Student: An exposed phenylalanine stands out on our target, glutaredoxin. What surrounds it?

Tutor: A cysteine-bearing loop, with a tryptophan loop and charged side chains nearby. All structures and outcomes here are computed, and none is measured.

Student: The target sequence is: MATSDRIRALVTDNEIVVFMKGVPAAPQCGFSAGVVKVLDAIGRPYVGVNVLDDPFLREGIKEYSDWPTLPQVYVRGEFIGGCDIVRDMYAAGELQALLAGQSA

The starting minibinder is: SRREFAREQLVEMENNPKFDVDDAVNLLQLIVDIGSSELLAEFERILGLDAEFAARVRARAPIHHRPYRRQRRRYGHR

The predicted pose of the binder on its target:
Amino acid sequence: MATSDRIRALVTDNEIVVFMKGVPAAPQCGFSAGVVKVLDAIGRPYVGVNVLDDPFLREGIKEYSDWPTLPQVYVRGEFIGGCDIVRDMYAAGELQALLAGQSA
Amino acid sequence: SRREFAREQLVEMENNPKFDVDDAVNLLQLIVDIGSSELLAEFERILGLDAEFAARVRARAPIHHRPYRRQRRRYGHR
């Protein structure tokens, strides 16, 4: 299975996916930990995908999103941002609204 | 605060061998968004401690990023 097909399946099959360094229980960088803190505060189920175990996935996710770094958060198949964007959306209440099914 | 988080990441950049190129690119973007010349100077100081790491960061870290709120295709085509 091509890496892009694998990524598409993950983000399509799960409402919230974060591609990150480490796992939610043990993030391996501050930026990944920052996203986990936000997602845990929201309290909805999410899938954390550890890119450190798979170099092809790590590079493939950057090409898939056209975004150069980790973490990367996907909601309903759409890339919404990394750590800074997700934190800003949470502070403004926008992430909560998006996840409650309110698109605007 | 974003400034305090950036300071924490600068400490990690200097002292944590697991802090890698992706983390450095993220930190640079954050520092630029904050607009702090003090934080930028510290970032550059730490980057100067390891020329190979610095080269990798510069190769991966363009000056700016495209906007994110809605995925926009930035194509320079006609």

How do they meet?

Tutor: Binder F5, Q9, N26 and L27 surround that phenylalanine, target F31. Binder D20, D22 and D23 form salt bridges among target K21, R58 and K62.

Student: Tell me whether the first trial, D20F with D22H, leaves binding better or worse.

Tutor: Far worse, the prediction says. Binder D20 pairs with target K21 and R58, and D22 with R58 and K62. The variant has no reliable pose, plausibly because both negative charges are gone.

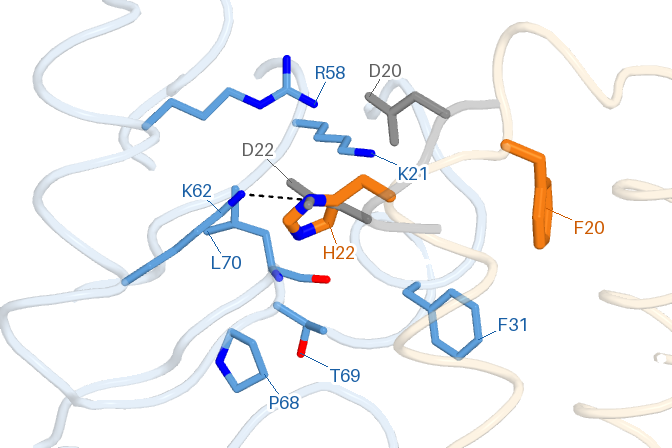
D20F and D22H near target K21, R58 and K62, with old side chains gray, new ones orange and target residues blue. Dashes in these pictures mark polar contacts in a single prediction; the text follows the consensus of the predictions, so the two can differ.

Student: Is it true that D22S with L30A would leave binding unaffected?

Tutor: No, predicted binding drops. Serine reaches target T69 and the L70 backbone but gives up the salt bridges. Binder position 30 only grazes target D84 either way.

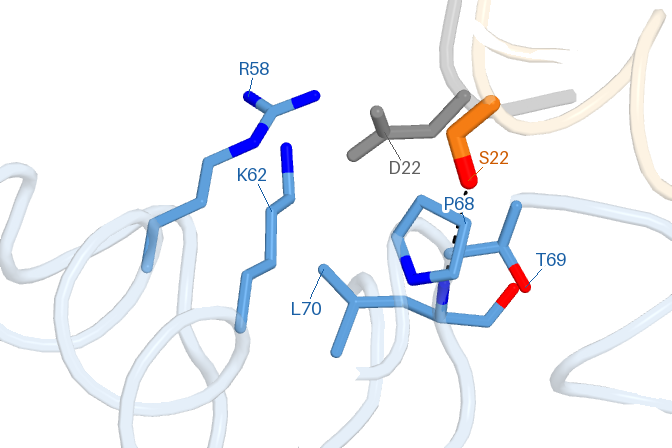
D22S beside target R58, K62, T69 and L70.

Student: Would D23N with Y68R be a gain or a loss?

Tutor: A large predicted loss, with no dependable placement. Binder Y68 merely brushes target W67, whereas D23 pairs with target K21 and lies against C29. Neutralizing D23 is the likelier cause.

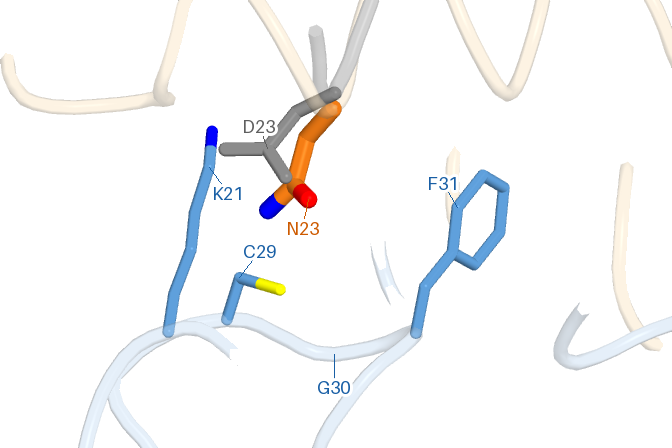
D23N near target K21, C29 and F31.

Student: What is your best estimate for F5R, D20T, D22Y and D33K together?

Tutor: They weaken binding greatly, by this estimate, and no convincing complex forms. Lysine might relieve binder D33's repulsion with target D84, but two bridging aspartates disappear, and arginine replaces a ring resting on target G30 and F31.

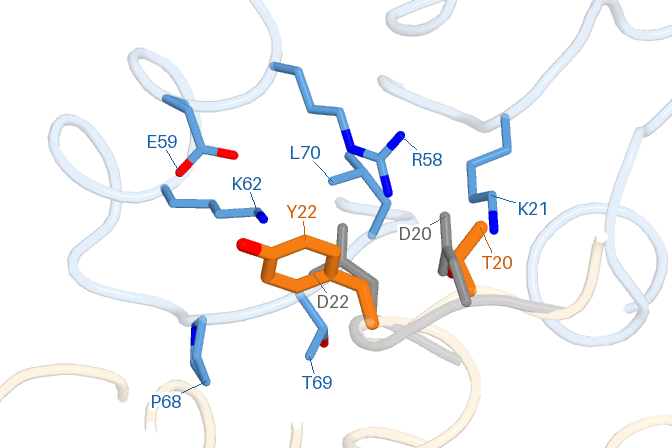
D20T and D22Y laid onto the earlier pose, near target K21, R58 and K62.

Student: In which direction do L27Y, L30V, R66I and Q71M push binding?

Tutor: Steeply downward in the prediction, leaving the pose uncertain. Binder L27 touches target F31, where tyrosine may be too bulky, and isoleucine cannot keep binder R66's salt bridge to target D66. The other two positions make little or no contact.

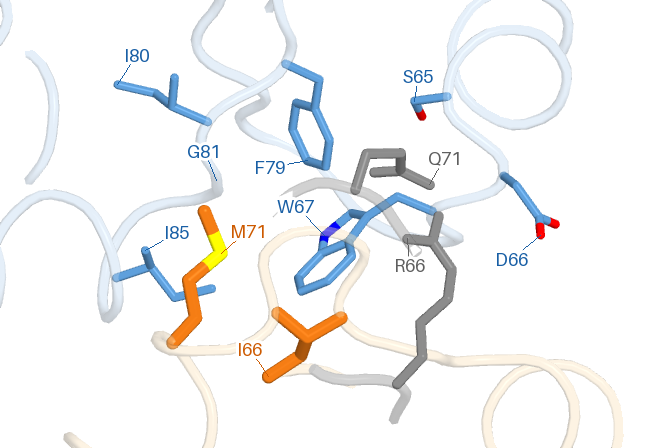
R66I and Q71M near target D66, W67 and I80.

Student: Is binding better or worse with F5M and L27A?

Tutor: Much worse, as modelled, with no trustworthy pose. Both original side chains lean on target F31, so losing a ring and shortening a leucine probably strips its hydrophobic cover.

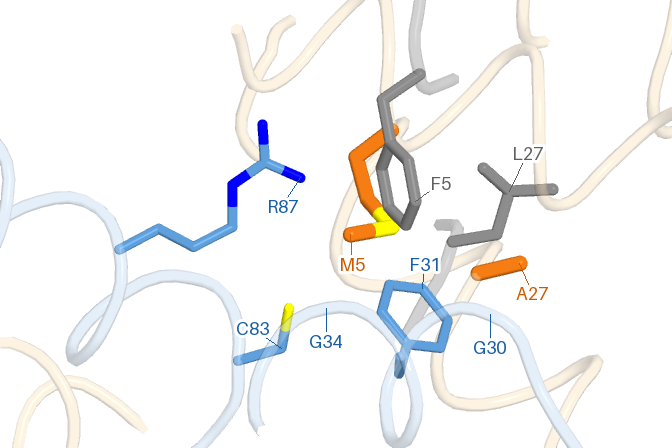
F5M and L27A around target G30 and F31.

Student: Would D22N, L49Q, R60M and H64F leave binding unaffected?

Tutor: No, predicted binding rises greatly, and this becomes the best design so far. The pose shifts, and binder N22 trades salt bridges for packing on target T69 and L70 and a hydrogen bond to the L70 backbone. R60M removes a positive charge near target K62, which may help. Binder Q49 and F64 make no steady contact. No single mutation can take the credit.

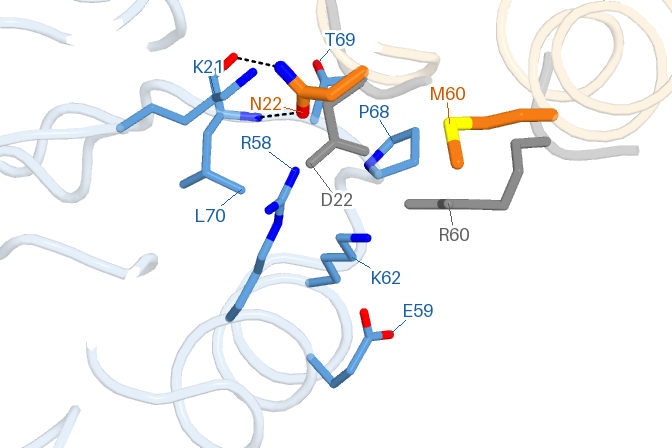
D22N and R60M near target K62, P68, T69 and L70.

Student: Building on that, are D23V and Q71M a gain or a loss?

Tutor: A heavy computed loss, without a settled pose. Binder Q71 only skims target I80 and I85. Valine cannot replace D23's salt bridge to target K21, which again suggests that charge matters.

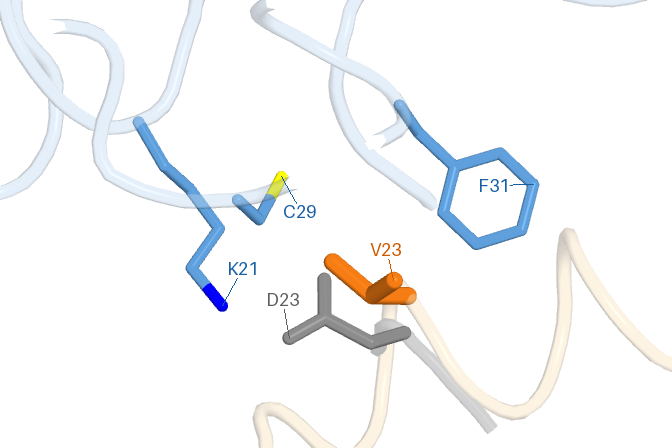
D23V laid onto the earlier pose, near target K21, C29 and F31.

Student: Do V25Q, L27M, Q29F and R69F strengthen, weaken or preserve binding?

Tutor: They weaken it sharply, by this estimate, and the pose moves. Binder positions 25 and 27 still touch target T69 and F31, F29 gains target W67, and position 69 loses only faint contacts. That hardly explains the drop.

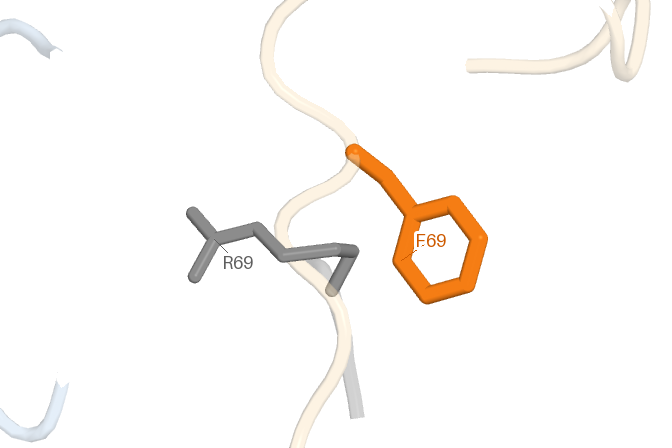
R69F with the old binder laid onto the new pose, and no target residue close enough to draw.

Student: Which way do Q9I, D23R, V25Y and Q71G push binding?

Tutor: Far downward in the prediction, with no credible docking. D23R reverses the charge facing target K21, probably turning attraction into repulsion. Binder Q9's contact with target F31 and V25's with T69 may also suffer.

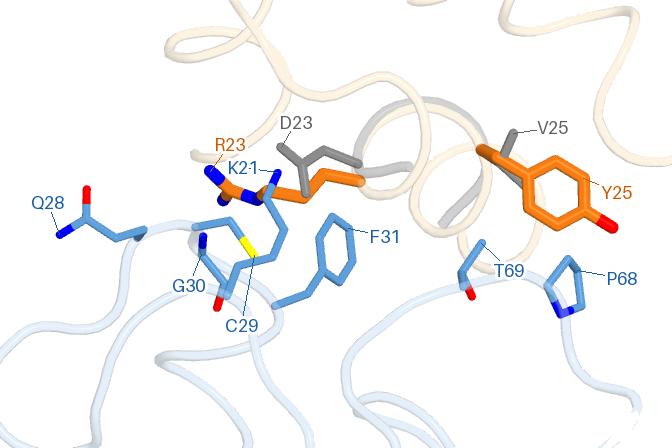
D23R and V25Y laid onto the earlier pose, near target K21, F31 and T69.

Student: Tell me whether P62A with R74K leaves binding better or worse.

Tutor: Far better, as predicted, making this the best design so far. Binder A62 has no steady contact, and K74 just grazes target E94. Elsewhere, binder M60 settles onto target P68, and Y68 onto target I85. Removing a proline may steady the binder's fourth helix, though that is inference.

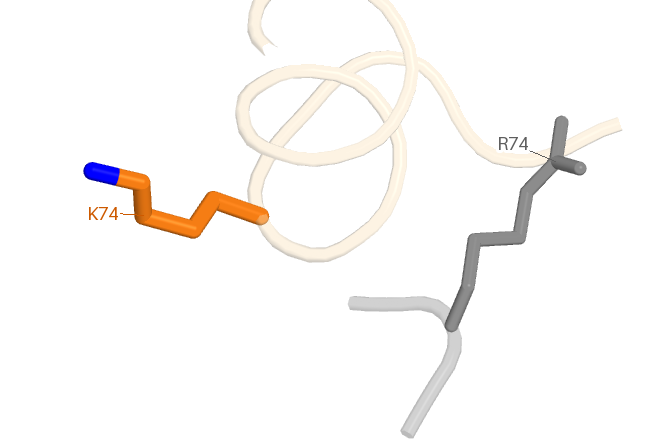
R74K with the old binder laid onto the new pose, and no target residue within drawing range.

Student: From there, would N22Y, N26D, L30G and F64V leave binding unaffected?

Tutor: No, modelled binding falls steeply. Binder positions 22 and 26 both lose their hydrogen bonds to the target L70 backbone, although tyrosine reaches target K62. Glycine withdraws from target D84, and valine loses the contact binder F64 now makes with target W67.

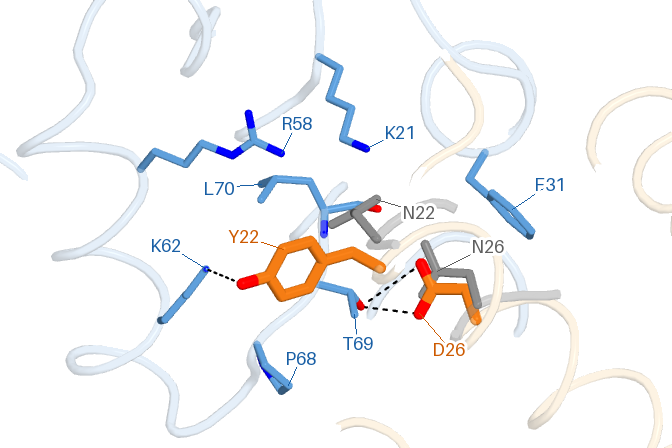
N22Y and N26D near target F31, K62, T69 and L70.

Student: Would N22H with Q71A be a gain or a loss?

Tutor: A predicted loss. Histidine hydrogen-bonds to target K62 and the P68 backbone but lets go of L70. Binder Q71 now bonds to the backbone of target F79 and I80, which alanine's side chain cannot do.

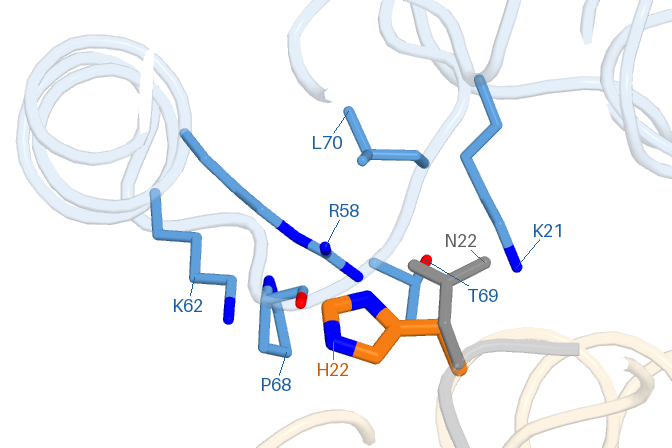
N22H near target K62, P68 and L70.

Student: Could you estimate whether N22D with P67A strengthens, weakens or preserves binding?

Tutor: It roughly preserves it, by this estimate, and is not carried forward. Aspartate keeps the target L70 backbone bond and pairs with target K21 and R58, while binder D20 loses K21. Binder position 67 swaps target D66 for W67. Asparagine thus seems dispensable if aspartate takes its place.

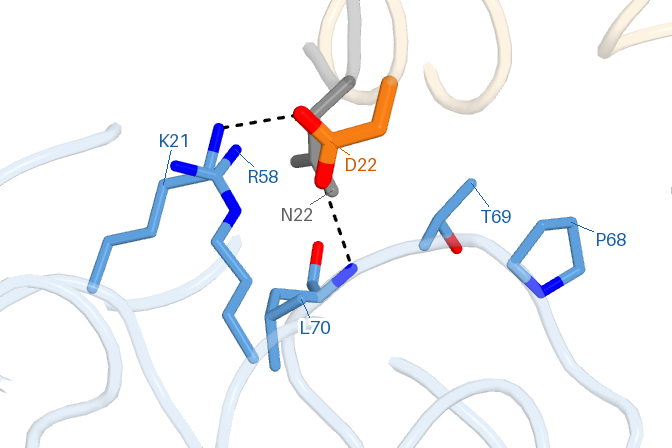
N22D near target K21, R58 and L70.

Student: In which direction do F5M and R78N push binding?

Tutor: Strongly downward, the prediction says. Methionine still touches target F31 and R87, but exchanges G30 for C83. Binder R78's salt bridge to target D88 vanishes. Either change could be responsible.

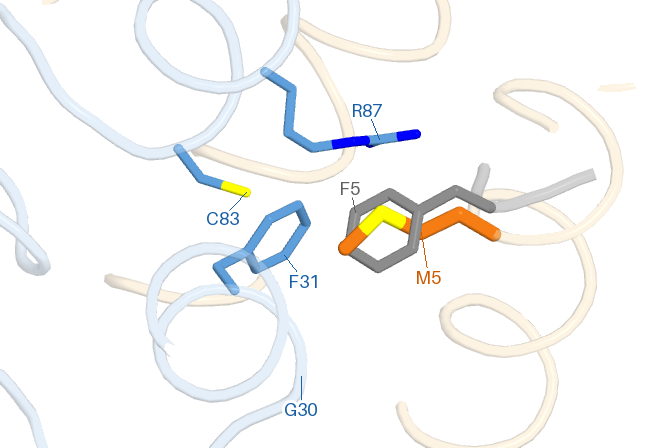
F5M near target G30, F31, C83 and R87.

Student: Do N22Y and N26Q leave binding better or worse?

Tutor: Far worse, as computed. Tyrosine again loses target L70. The longer glutamine keeps its L70 backbone bond but drops the hydrogen bond to target T69, and binder V25 leaves T69 too. This loop seems to prefer compact partners.

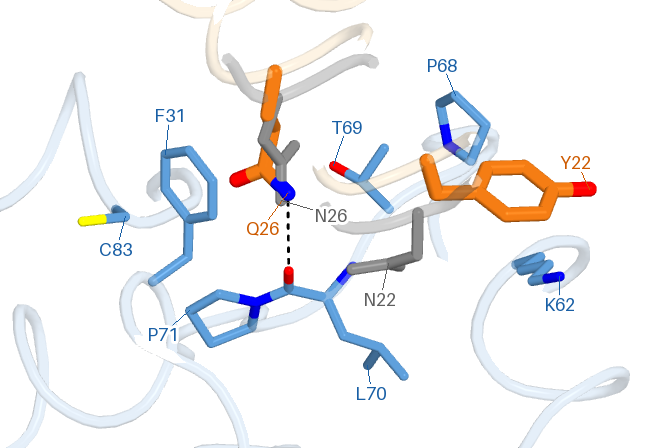
N22Y and N26Q near target F31, T69 and L70.

Student: Is it true that Q71I, R72W, G76K and H77R would leave binding unaffected?

Tutor: No, expected binding drops greatly. Isoleucine retains packing but loses the bonds to the target F79 and I80 backbone. Tryptophan forfeits binder R72's salt bridge to target D88, and binder positions 76 and 77 lose target E94. Hydrophobic contact apparently cannot replace these polar links.

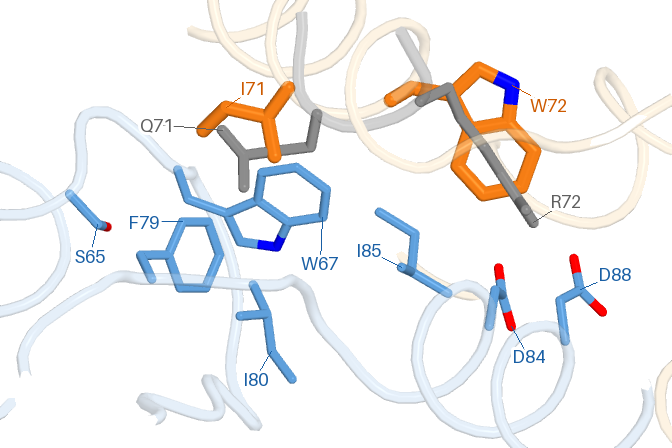
Q71I and R72W near target F79, I80, I85 and D88.

Student: Which design comes out best overall?

Tutor: The one carrying D22N, L49Q, R60M, P62A, H64F and R74K, predicted to bind far better than the start, with a confidently modelled interface.

Its sequence is: SRREFAREQLVEMENNPKFDVNDAVNLLQLIVDIGSSELLAEFERILGQDAEFAARVRAMAAIFHRPYRRQRRKYGHR

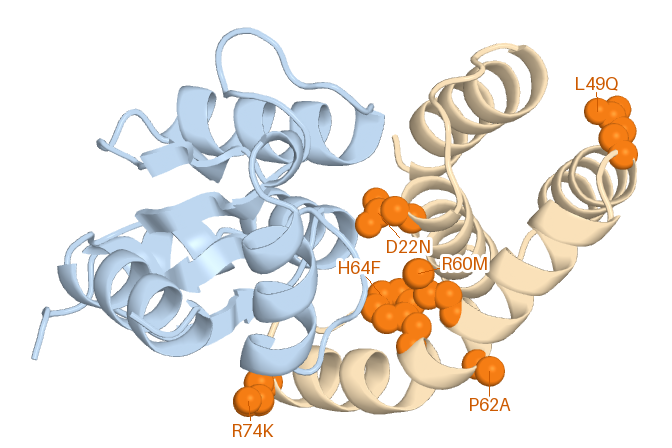
The final complex, with the target pale blue, the binder pale orange and side chains differing from the start as orange spheres.

Student: So what does this target want from a binder?

Tutor: The predictions favor hydrophobic cover for target F31 from binder F5 and L27, and acids at binder 20 and 23 facing target K21 and R58. At the target's T69 and L70, they favor compact hydrogen bonders: asparagine or aspartate at binder 22, asparagine at 26.

They also favor binder M60, F64 and Y68 across target W67, P68 and I85, binder Q71 against the target's F79 and I80 backbone, and arginines at binder 72 and 78 for target D88.

They disfavor aromatic rings at binder 22, losing the charge at 23, and giving up polar links to target D88 or the strand backbone. Since mutations always come in groups here, each preference remains an inference.